A binder for the RES domain-containing protein from Sphingobacterium faces a problem of mixed chemistry. The site presents leucines and aromatic rings, largely on helices, alongside acidic side chains and polar loops. Covering nonpolar surface is generally favorable, but any polar group that loses its water in the process needs a new partner.

Target sequence: MVKDIFHTLTFRGNNDEVLAHGPYICDRDDAWLSPGYYFWEESIKAAHYWGTNRLKSDYIICKAECLINDDNCLDLVGNVKHRDGFSDLFNELKNNGYVTEDTTVGHVIDFLRKSGNFSFASSRIDSTDAFKYFIEDPDQTKVLKFDQKLTHVKLNLNLVVQICIFDLEGVLFSSFQLVHDSTDVDVA

The starting minibinder, 90 residues long: NEISEEDKKEVKAIVELMKEGLEGVKEAFARLFWFLGSNPENREKLLEYFYELVEENADDMSEEVLKEIKKNAKNLEKAFDKAADFFKKR

The predicted pose of the binder on its target:
């Protein structure tokens, strides 16, 4: 499936350089899905929220396109086989005593990427919990019941999905472009 | 090529932990797992070196510790096999 993807960067007065040489790898130790190119899936709103509430500075948003499917993506959002496989591996590592309080999703994915048979060019995660206040927009219905009698069983309509790309060619990454610059105040 | 002296020091430190008893073996295998995982190109050579060091140091280890080492070595190799089989190639 072709996805529109968005990335927020701190404004540094170098937009032409960003477009010519970006995207850039996030390689921090706390990267949620291991080192890679991080994007918001289909949500420019999530990209704006990140700029205004997390960067706390002037920012830019870049947009691109990519192809995501079961062959090129370790999909921990919607692929039940991938989720079950990941869970089974993690529980085996835990039962073996390899997991500590410092072990993260990103550490396990990085291990998998170095396994020799890792073929995915990307991974997806639901980061909605990190955006608790974003999903509580009072102007739109975000949660809907399934059943009149089981009122606690609900559909959440407001997902914030991150995609980490490990191999840009593997997802047919294209059309990298600037779509927002917070310093561009245009009154005309 | 041969494994580096720095990598040999890490494997030696891991084997020294195993001499501390069953809790030491557990800690050592967690350390070994992530060390081997971060060195995929040399993993087989490092694991061979590990087994050689365990044999060289066996007289300093109890029978209970040696049995635990054998069990954990099987579990470690199984974990790497499971990770290698996790992803289906087309």

All structures and binding outcomes here are computed, not measured. Each design is made from the best one so far, called the parent.

## Design 1: positions 29 and 82

Relative to the parent, swapping phenylalanine 29 to leucine and lysine 82 to glycine is predicted to make binding far worse. In the parent, binder Lys82 lies against target Leu89 and forms a salt bridge with target Glu92, while binder Phe29 only grazes target Tyr98. The variant cannot be placed reliably on the target. Glycine removes a contacting side chain and may destabilize the binder's fourth helix, but the two swaps cannot be judged separately.

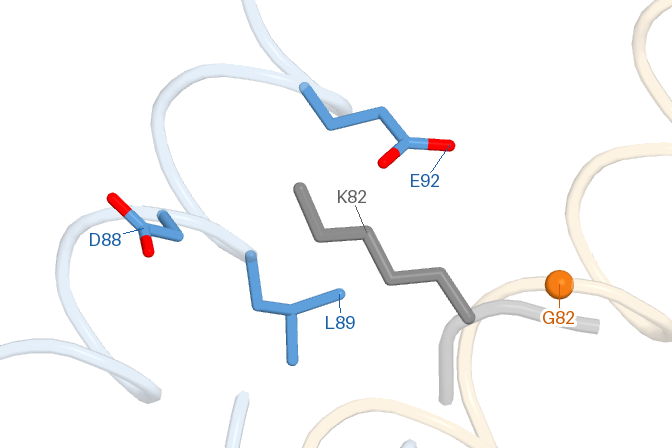
Lysine 82 to glycine near target Asp88, Leu89 and Glu92, with the old side chain in gray, the new residue in orange and the target in blue. Dashes in these pictures mark polar contacts in a single prediction; the description keeps to bonds found in a majority of the models.

## Design 2: positions 49 and 82

Given tyrosine 49 to leucine and lysine 82 to phenylalanine, the model expects improved binding. Binder Phe82 gives up the salt bridge and rests against target Asp88 and Leu89, while position 49 makes no lasting contact with either side chain. Among other shifts, binder Gly37 gains a backbone hydrogen bond to target Ser115. A ring may cover the target's leucine better than lysine does, although an indirect contribution from binder Leu49 remains possible. This design becomes the parent.

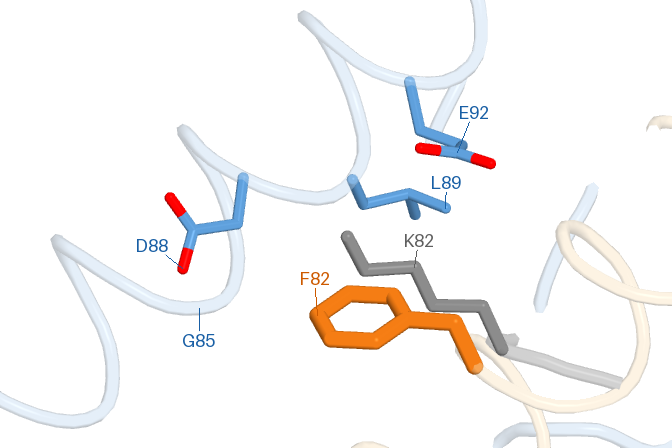
Lysine 82 to phenylalanine, with target Gly85, Asp88, Leu89 and Glu92.

## Design 3: positions 79 and 82

With alanine 79 to lysine and phenylalanine 82 to tyrosine, the complex is predicted to weaken greatly. Binder Ala79 sits just within reach of target Glu92, Leu93, Asn96 and Tyr98. Lysine might crowd that space, or the new hydroxyl might sit poorly near target Asp88. No dependable bound structure emerges to test either idea, and the parent stays.

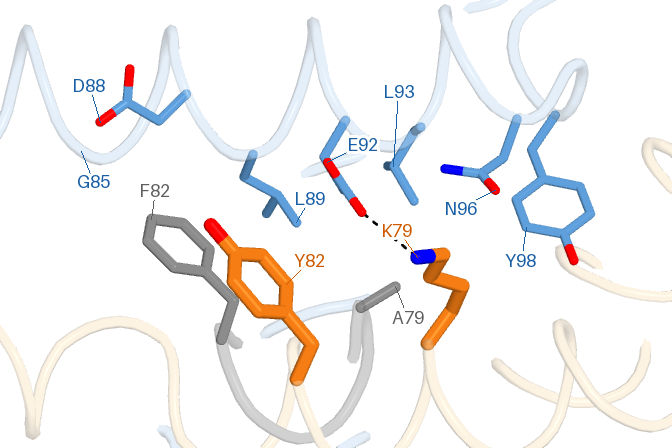
Alanine 79 to lysine and phenylalanine 82 to tyrosine, with target residues including Asp88, Leu89, Glu92 and Tyr98.

## Design 4: positions 87 and 88

Predicted binding with phenylalanine 87 to isoleucine and lysine 88 to asparagine trails that of the parent. Binder Phe87 reaches target Leu74, Gly85, Phe86, Leu89, Leu112 and Phe118, and its backbone hydrogen-bonds to target Ser119. Isoleucine meets only target Leu112, Asn117 and Phe118. Binder Asn88 also loses the lysine's contacts with target Asn117 and Ser119. Poorer filling of the nonpolar patch and lost backbone bonds may both contribute.

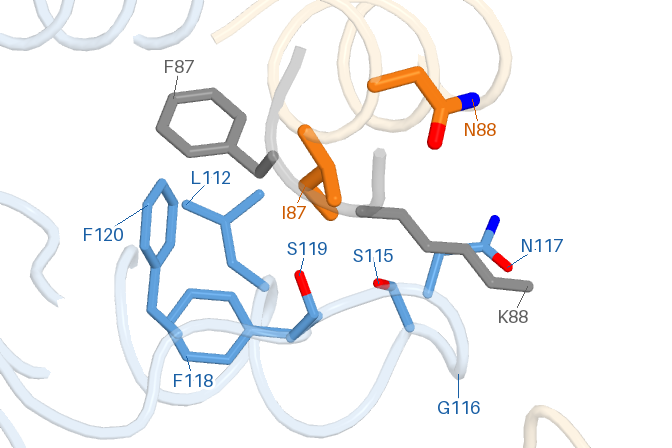
Phenylalanine 87 to isoleucine and lysine 88 to asparagine, with target Leu112 and the stretch from Ser115 to Phe120.

## Design 5: positions 29 and 84

Swapping phenylalanine 29 to valine and alanine 84 to arginine produces much looser predicted binding than the parent's. The original residues only brush target Tyr98 and Asn117, respectively, and the variant has no trustworthy bound arrangement, so contacts explain little. Valine might undermine the binder's own fold, or arginine might be too large beside the target's loop.

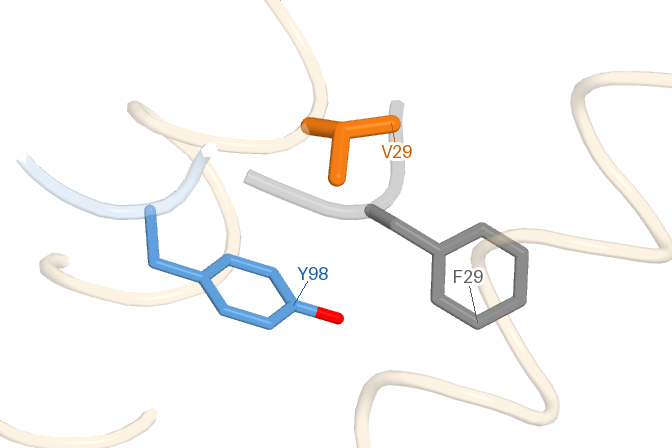
Phenylalanine 29 to valine beside target Tyr98.

## Design 6: position 83

Relative to the parent, the alanine 83 to methionine variant is predicted to bind better. Alanine contacts only target Asn117, whereas methionine also reaches target Leu89, Phe111 and Leu112. Its flexible, nonpolar chain appears to fill space that a methyl group leaves empty, outweighing the contacts that binder Phe87 loses with target Gly85 and Phe118. Because the swap comes alone, the computed gain can be assigned to it. Met83 is carried forward.

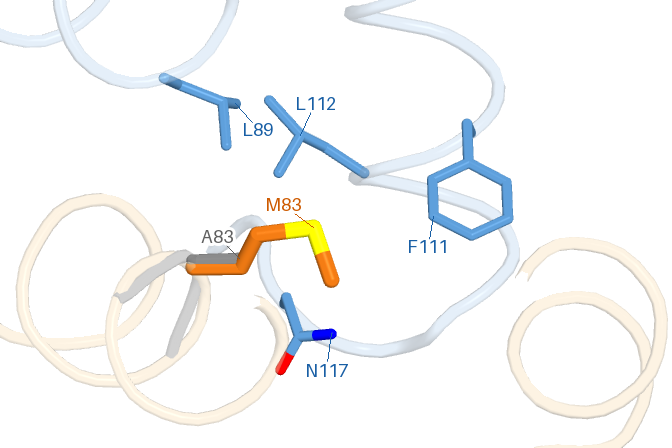
Alanine 83 to methionine among target Leu89, Phe111, Leu112 and Asn117.

## Design 7: position 78

Given lysine 78 to arginine, the model expects essentially unaltered binding. Lysine hardly reaches target Glu92, while arginine forms a salt bridge with it. Charged groups must shed water to pair, which may be why the new bridge brings no clear benefit. The parent keeps its lysine.

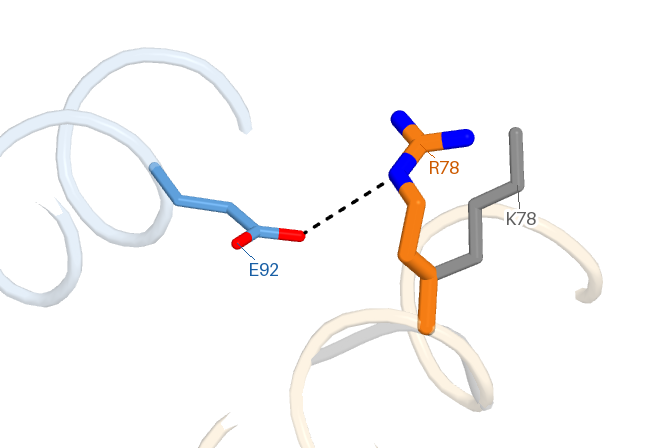
Lysine 78 to arginine beside target Glu92.

## Design 8: positions 43 and 88

Owing to arginine 43 to phenylalanine and lysine 88 to glycine, the modelled complex strengthens. Position 43 loses a marginal contact with target Asn117. Position 88 trades a backbone hydrogen bond to target Ser119 for one to the backbone of target Asn117. Next door, binder Lys89 now touches target Ser119 and hydrogen-bonds to the backbone of target Asp71.

Glycine allows backbone angles that other residues resist, so it may help the end of the helix settle against these loops. Its share is not isolated from that of binder Phe43, and both swaps enter the new parent.

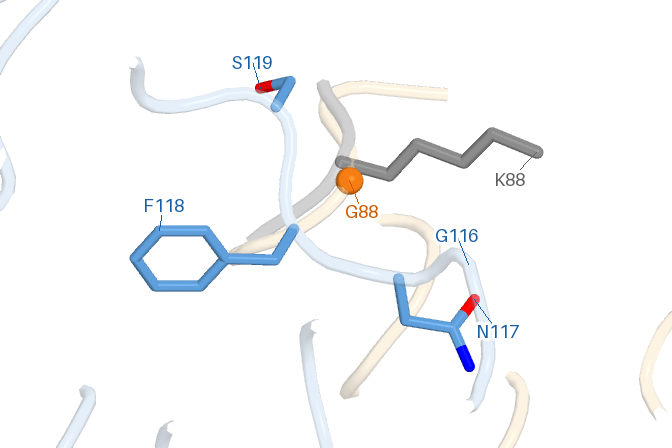
Lysine 88 to glycine, with target Gly116, Asn117, Phe118 and Ser119.

## Design 9: positions 33 and 80

Computed binding with phenylalanine 33 to tyrosine and phenylalanine 80 to tryptophan falls short of the parent's. Binder Tyr33 keeps the same target partners, Leu93, Tyr98 and Phe111. At position 80, however, the larger ring leaves target Phe111 for Ser115. Exchanging an aromatic neighbor for a small polar one is a plausible cost, though this pair alone cannot establish it.

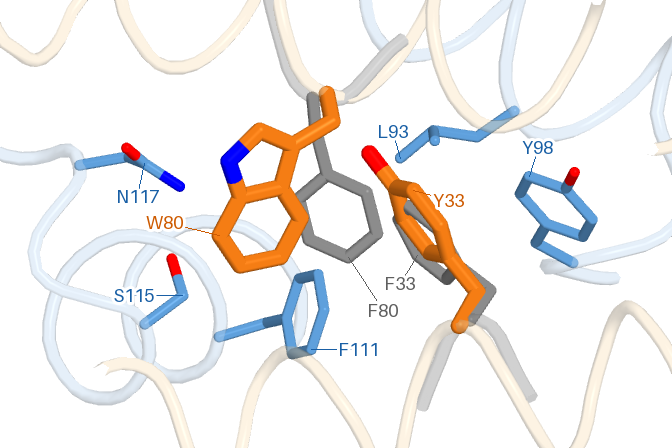
Phenylalanine 33 to tyrosine and phenylalanine 80 to tryptophan, with target Leu93, Tyr98, Phe111, Ser115 and Asn117.

## Design 10: position 87

Phenylalanine 87 to tryptophan produces far looser predicted binding than the parent's. Tryptophan retains the old ring's packing partners and adds target Phe120, but its backbone no longer bonds to target Ser119. Binder Gly88 also loses its bond to target Asn117, and binder Met83 separates from target Leu89. The extra bulk seems to displace the end of the helix, at a price that added ring contact does not repay.

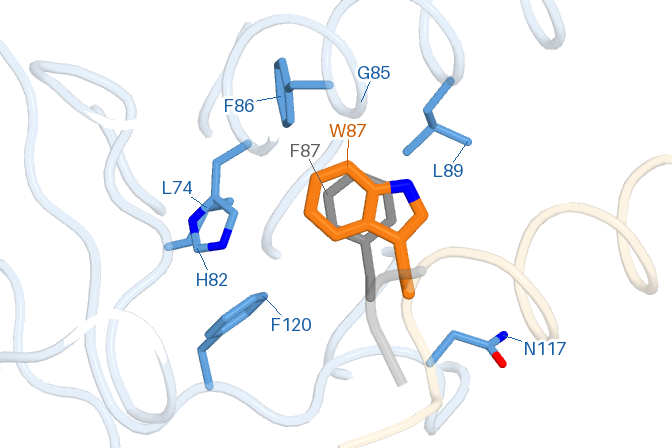
Phenylalanine 87 to tryptophan, with target residues including Leu74, Phe86, Leu89 and Phe120.

## Design 11: positions 33 and 86

Relative to the parent, a design with phenylalanine 33 to tryptophan and phenylalanine 86 to aspartate is expected to bind far worse. Binder Trp33 retains the same neighbors, but binder Asp86 abandons the old ring's contacts with target His82 and Gly85. Binder Phe87 also loses target Leu74, and binder Lys89 releases target Asp71 and Ser119. These losses cluster around the aspartate, suggesting that a short, charged group cannot replace the ring, although the tryptophan may contribute.

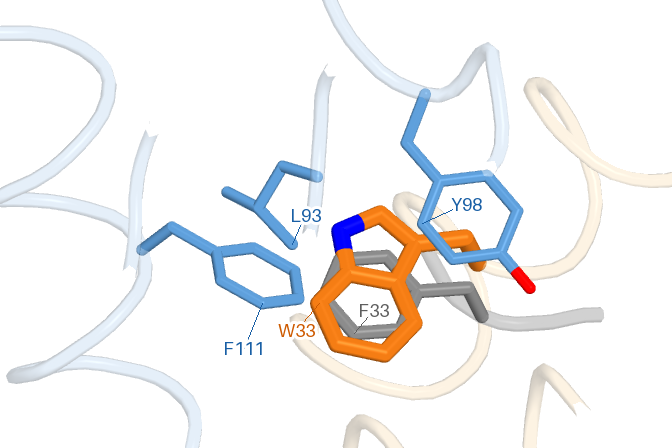
Phenylalanine 33 to tryptophan among target Leu93, Tyr98 and Phe111.

## Design 12: position 79

Given alanine 79 to histidine, the model expects sharply diminished binding. Histidine presses against target Glu92. Elsewhere, binder Phe82 loses target Asp88 and binder Lys89 loses target Ser119, although binder Gly88 gains a hydrogen bond to that serine. The ring may be too large and shift the helix, a reading that also fits the lysine in design 3.

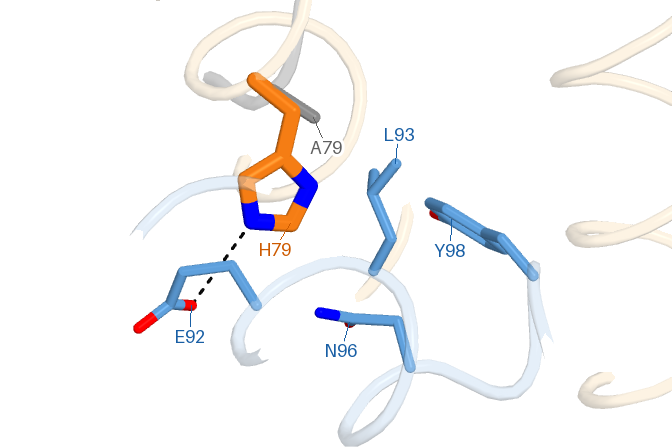
Alanine 79 to histidine, with target Glu92, Leu93, Asn96 and Tyr98.

## Design 13: position 75

With asparagine 75 to glutamine, the complex is predicted to hold about as before. Asparagine skims target Glu92, Asn96 and Tyr98, and the longer glutamine makes firmer contact with that Asn96. A touch between polar side chains, with no new hydrogen bond, apparently adds little. The swap is not kept.

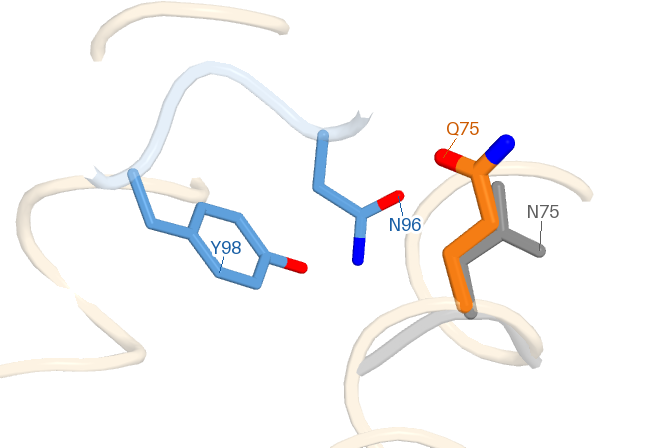
Asparagine 75 to glutamine near target Asn96 and Tyr98.

## Design 14: positions 79 and 89

Predicted binding with alanine 79 to threonine and lysine 89 to glycine resembles that of the parent. Threonine contacts target Glu92 and Tyr98 and hydrogen-bonds to target Asn96. Glycine gives up the lysine's hold on target Asp71 and Phe120 and scarcely meets target Ser119. A gain may cancel a loss, or both may be minor. Either way, position 79 seems to accept a compact side chain. The parent is unchanged.

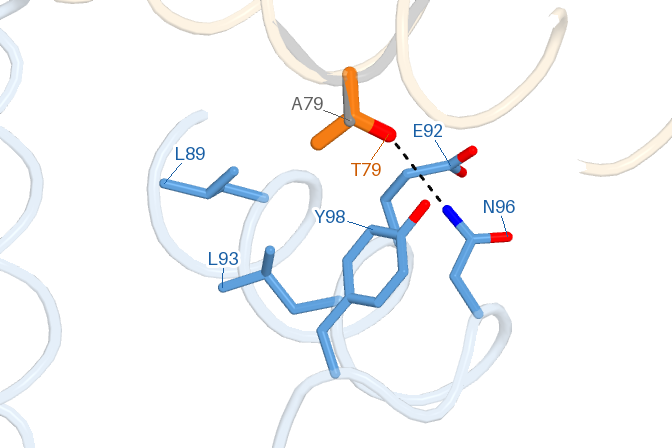
Alanine 79 to threonine, with target Leu89, Glu92, Leu93, Asn96 and Tyr98.

## Design 15: positions 86 and 87

Swapping phenylalanine 86 to histidine and phenylalanine 87 to isoleucine produces much looser computed binding than the parent's. Binder His86 finds no stable partner. Binder Ile87 keeps target Gly85, Phe86 and Leu89 but loses target Leu74, Leu112 and the bonds to Ser119, and binder Lys89 detaches too. As in designs 4 and 11, replacing these rings with smaller residues appears to loosen the binder's tail, though the cost cannot be divided between the swaps.

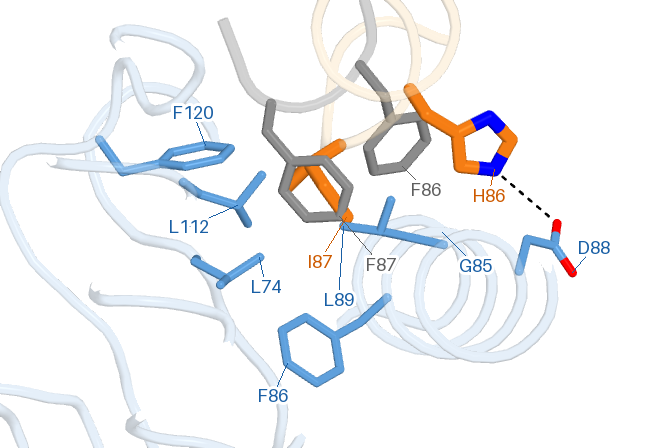
Phenylalanine 86 to histidine and phenylalanine 87 to isoleucine, with target residues including Leu74, Gly85, Phe86, Leu89 and Leu112.

## Design 16: position 33

Relative to the parent, the phenylalanine 33 to tyrosine variant is predicted to bind about the same. The ring still nestles among target Leu93, Tyr98 and Phe111. New contacts from binder Leu76 to target Tyr98 and from binder Phe82 to target Gly85 bring no clear gain, so the parent stays. Since the hydroxyl is tolerated alone, the loss in design 9 likely comes from binder Trp80, by itself or in combination.

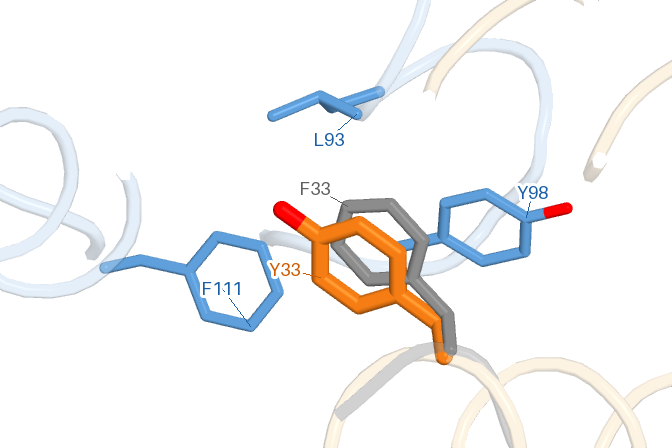
Phenylalanine 33 to tyrosine among target Leu93, Tyr98 and Phe111.

## What the target wants

The best overall is design 8, which is predicted to bind far better than the start. It carries arginine 43 to phenylalanine, tyrosine 49 to leucine, lysine 82 to phenylalanine, alanine 83 to methionine and lysine 88 to glycine.

Final sequence: NEISEEDKKEVKAIVELMKEGLEGVKEAFARLFWFLGSNPENFEKLLELFYELVEENADDMSEEVLKEIKKNAKNLEKAFDFMADFFGKR

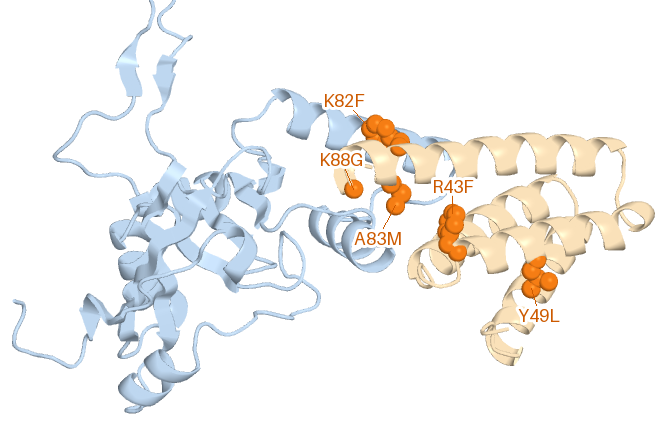
The final complex, with the target in pale blue, the binder in pale orange and side chains that differ from the start as orange spheres.

The predictions favor a closely fitted nonpolar face edged with backbone hydrogen bonds. On the binder's second helix, phenylalanine or tyrosine at 33 covers target Leu93, Tyr98 and Phe111, while binder Trp34 bonds to the backbone of target Tyr98. On the fourth helix, the favored residues are phenylalanines at 80, 82, 86 and 87, with methionine at 83 reaching target Leu89, Phe111 and Leu112. Binder Gly88 and Lys89 meet the target's loops. Binder Met83 is the only predicted gain shown in isolation, since Phe82 and Gly88 each arrive with a swap that makes no steady contact.

The predictions disfavor bulk at binder position 79 and tryptophan at 87, and probably at 80. Paired swaps also caution against isoleucine at 87, polar residues at 86 and smaller side chains at 29. Added polar contacts at 75 and 78 bring little predicted benefit. What this site appears to reward is filling its nonpolar space without pushing the binder's backbone away from its hydrogen-bond partners.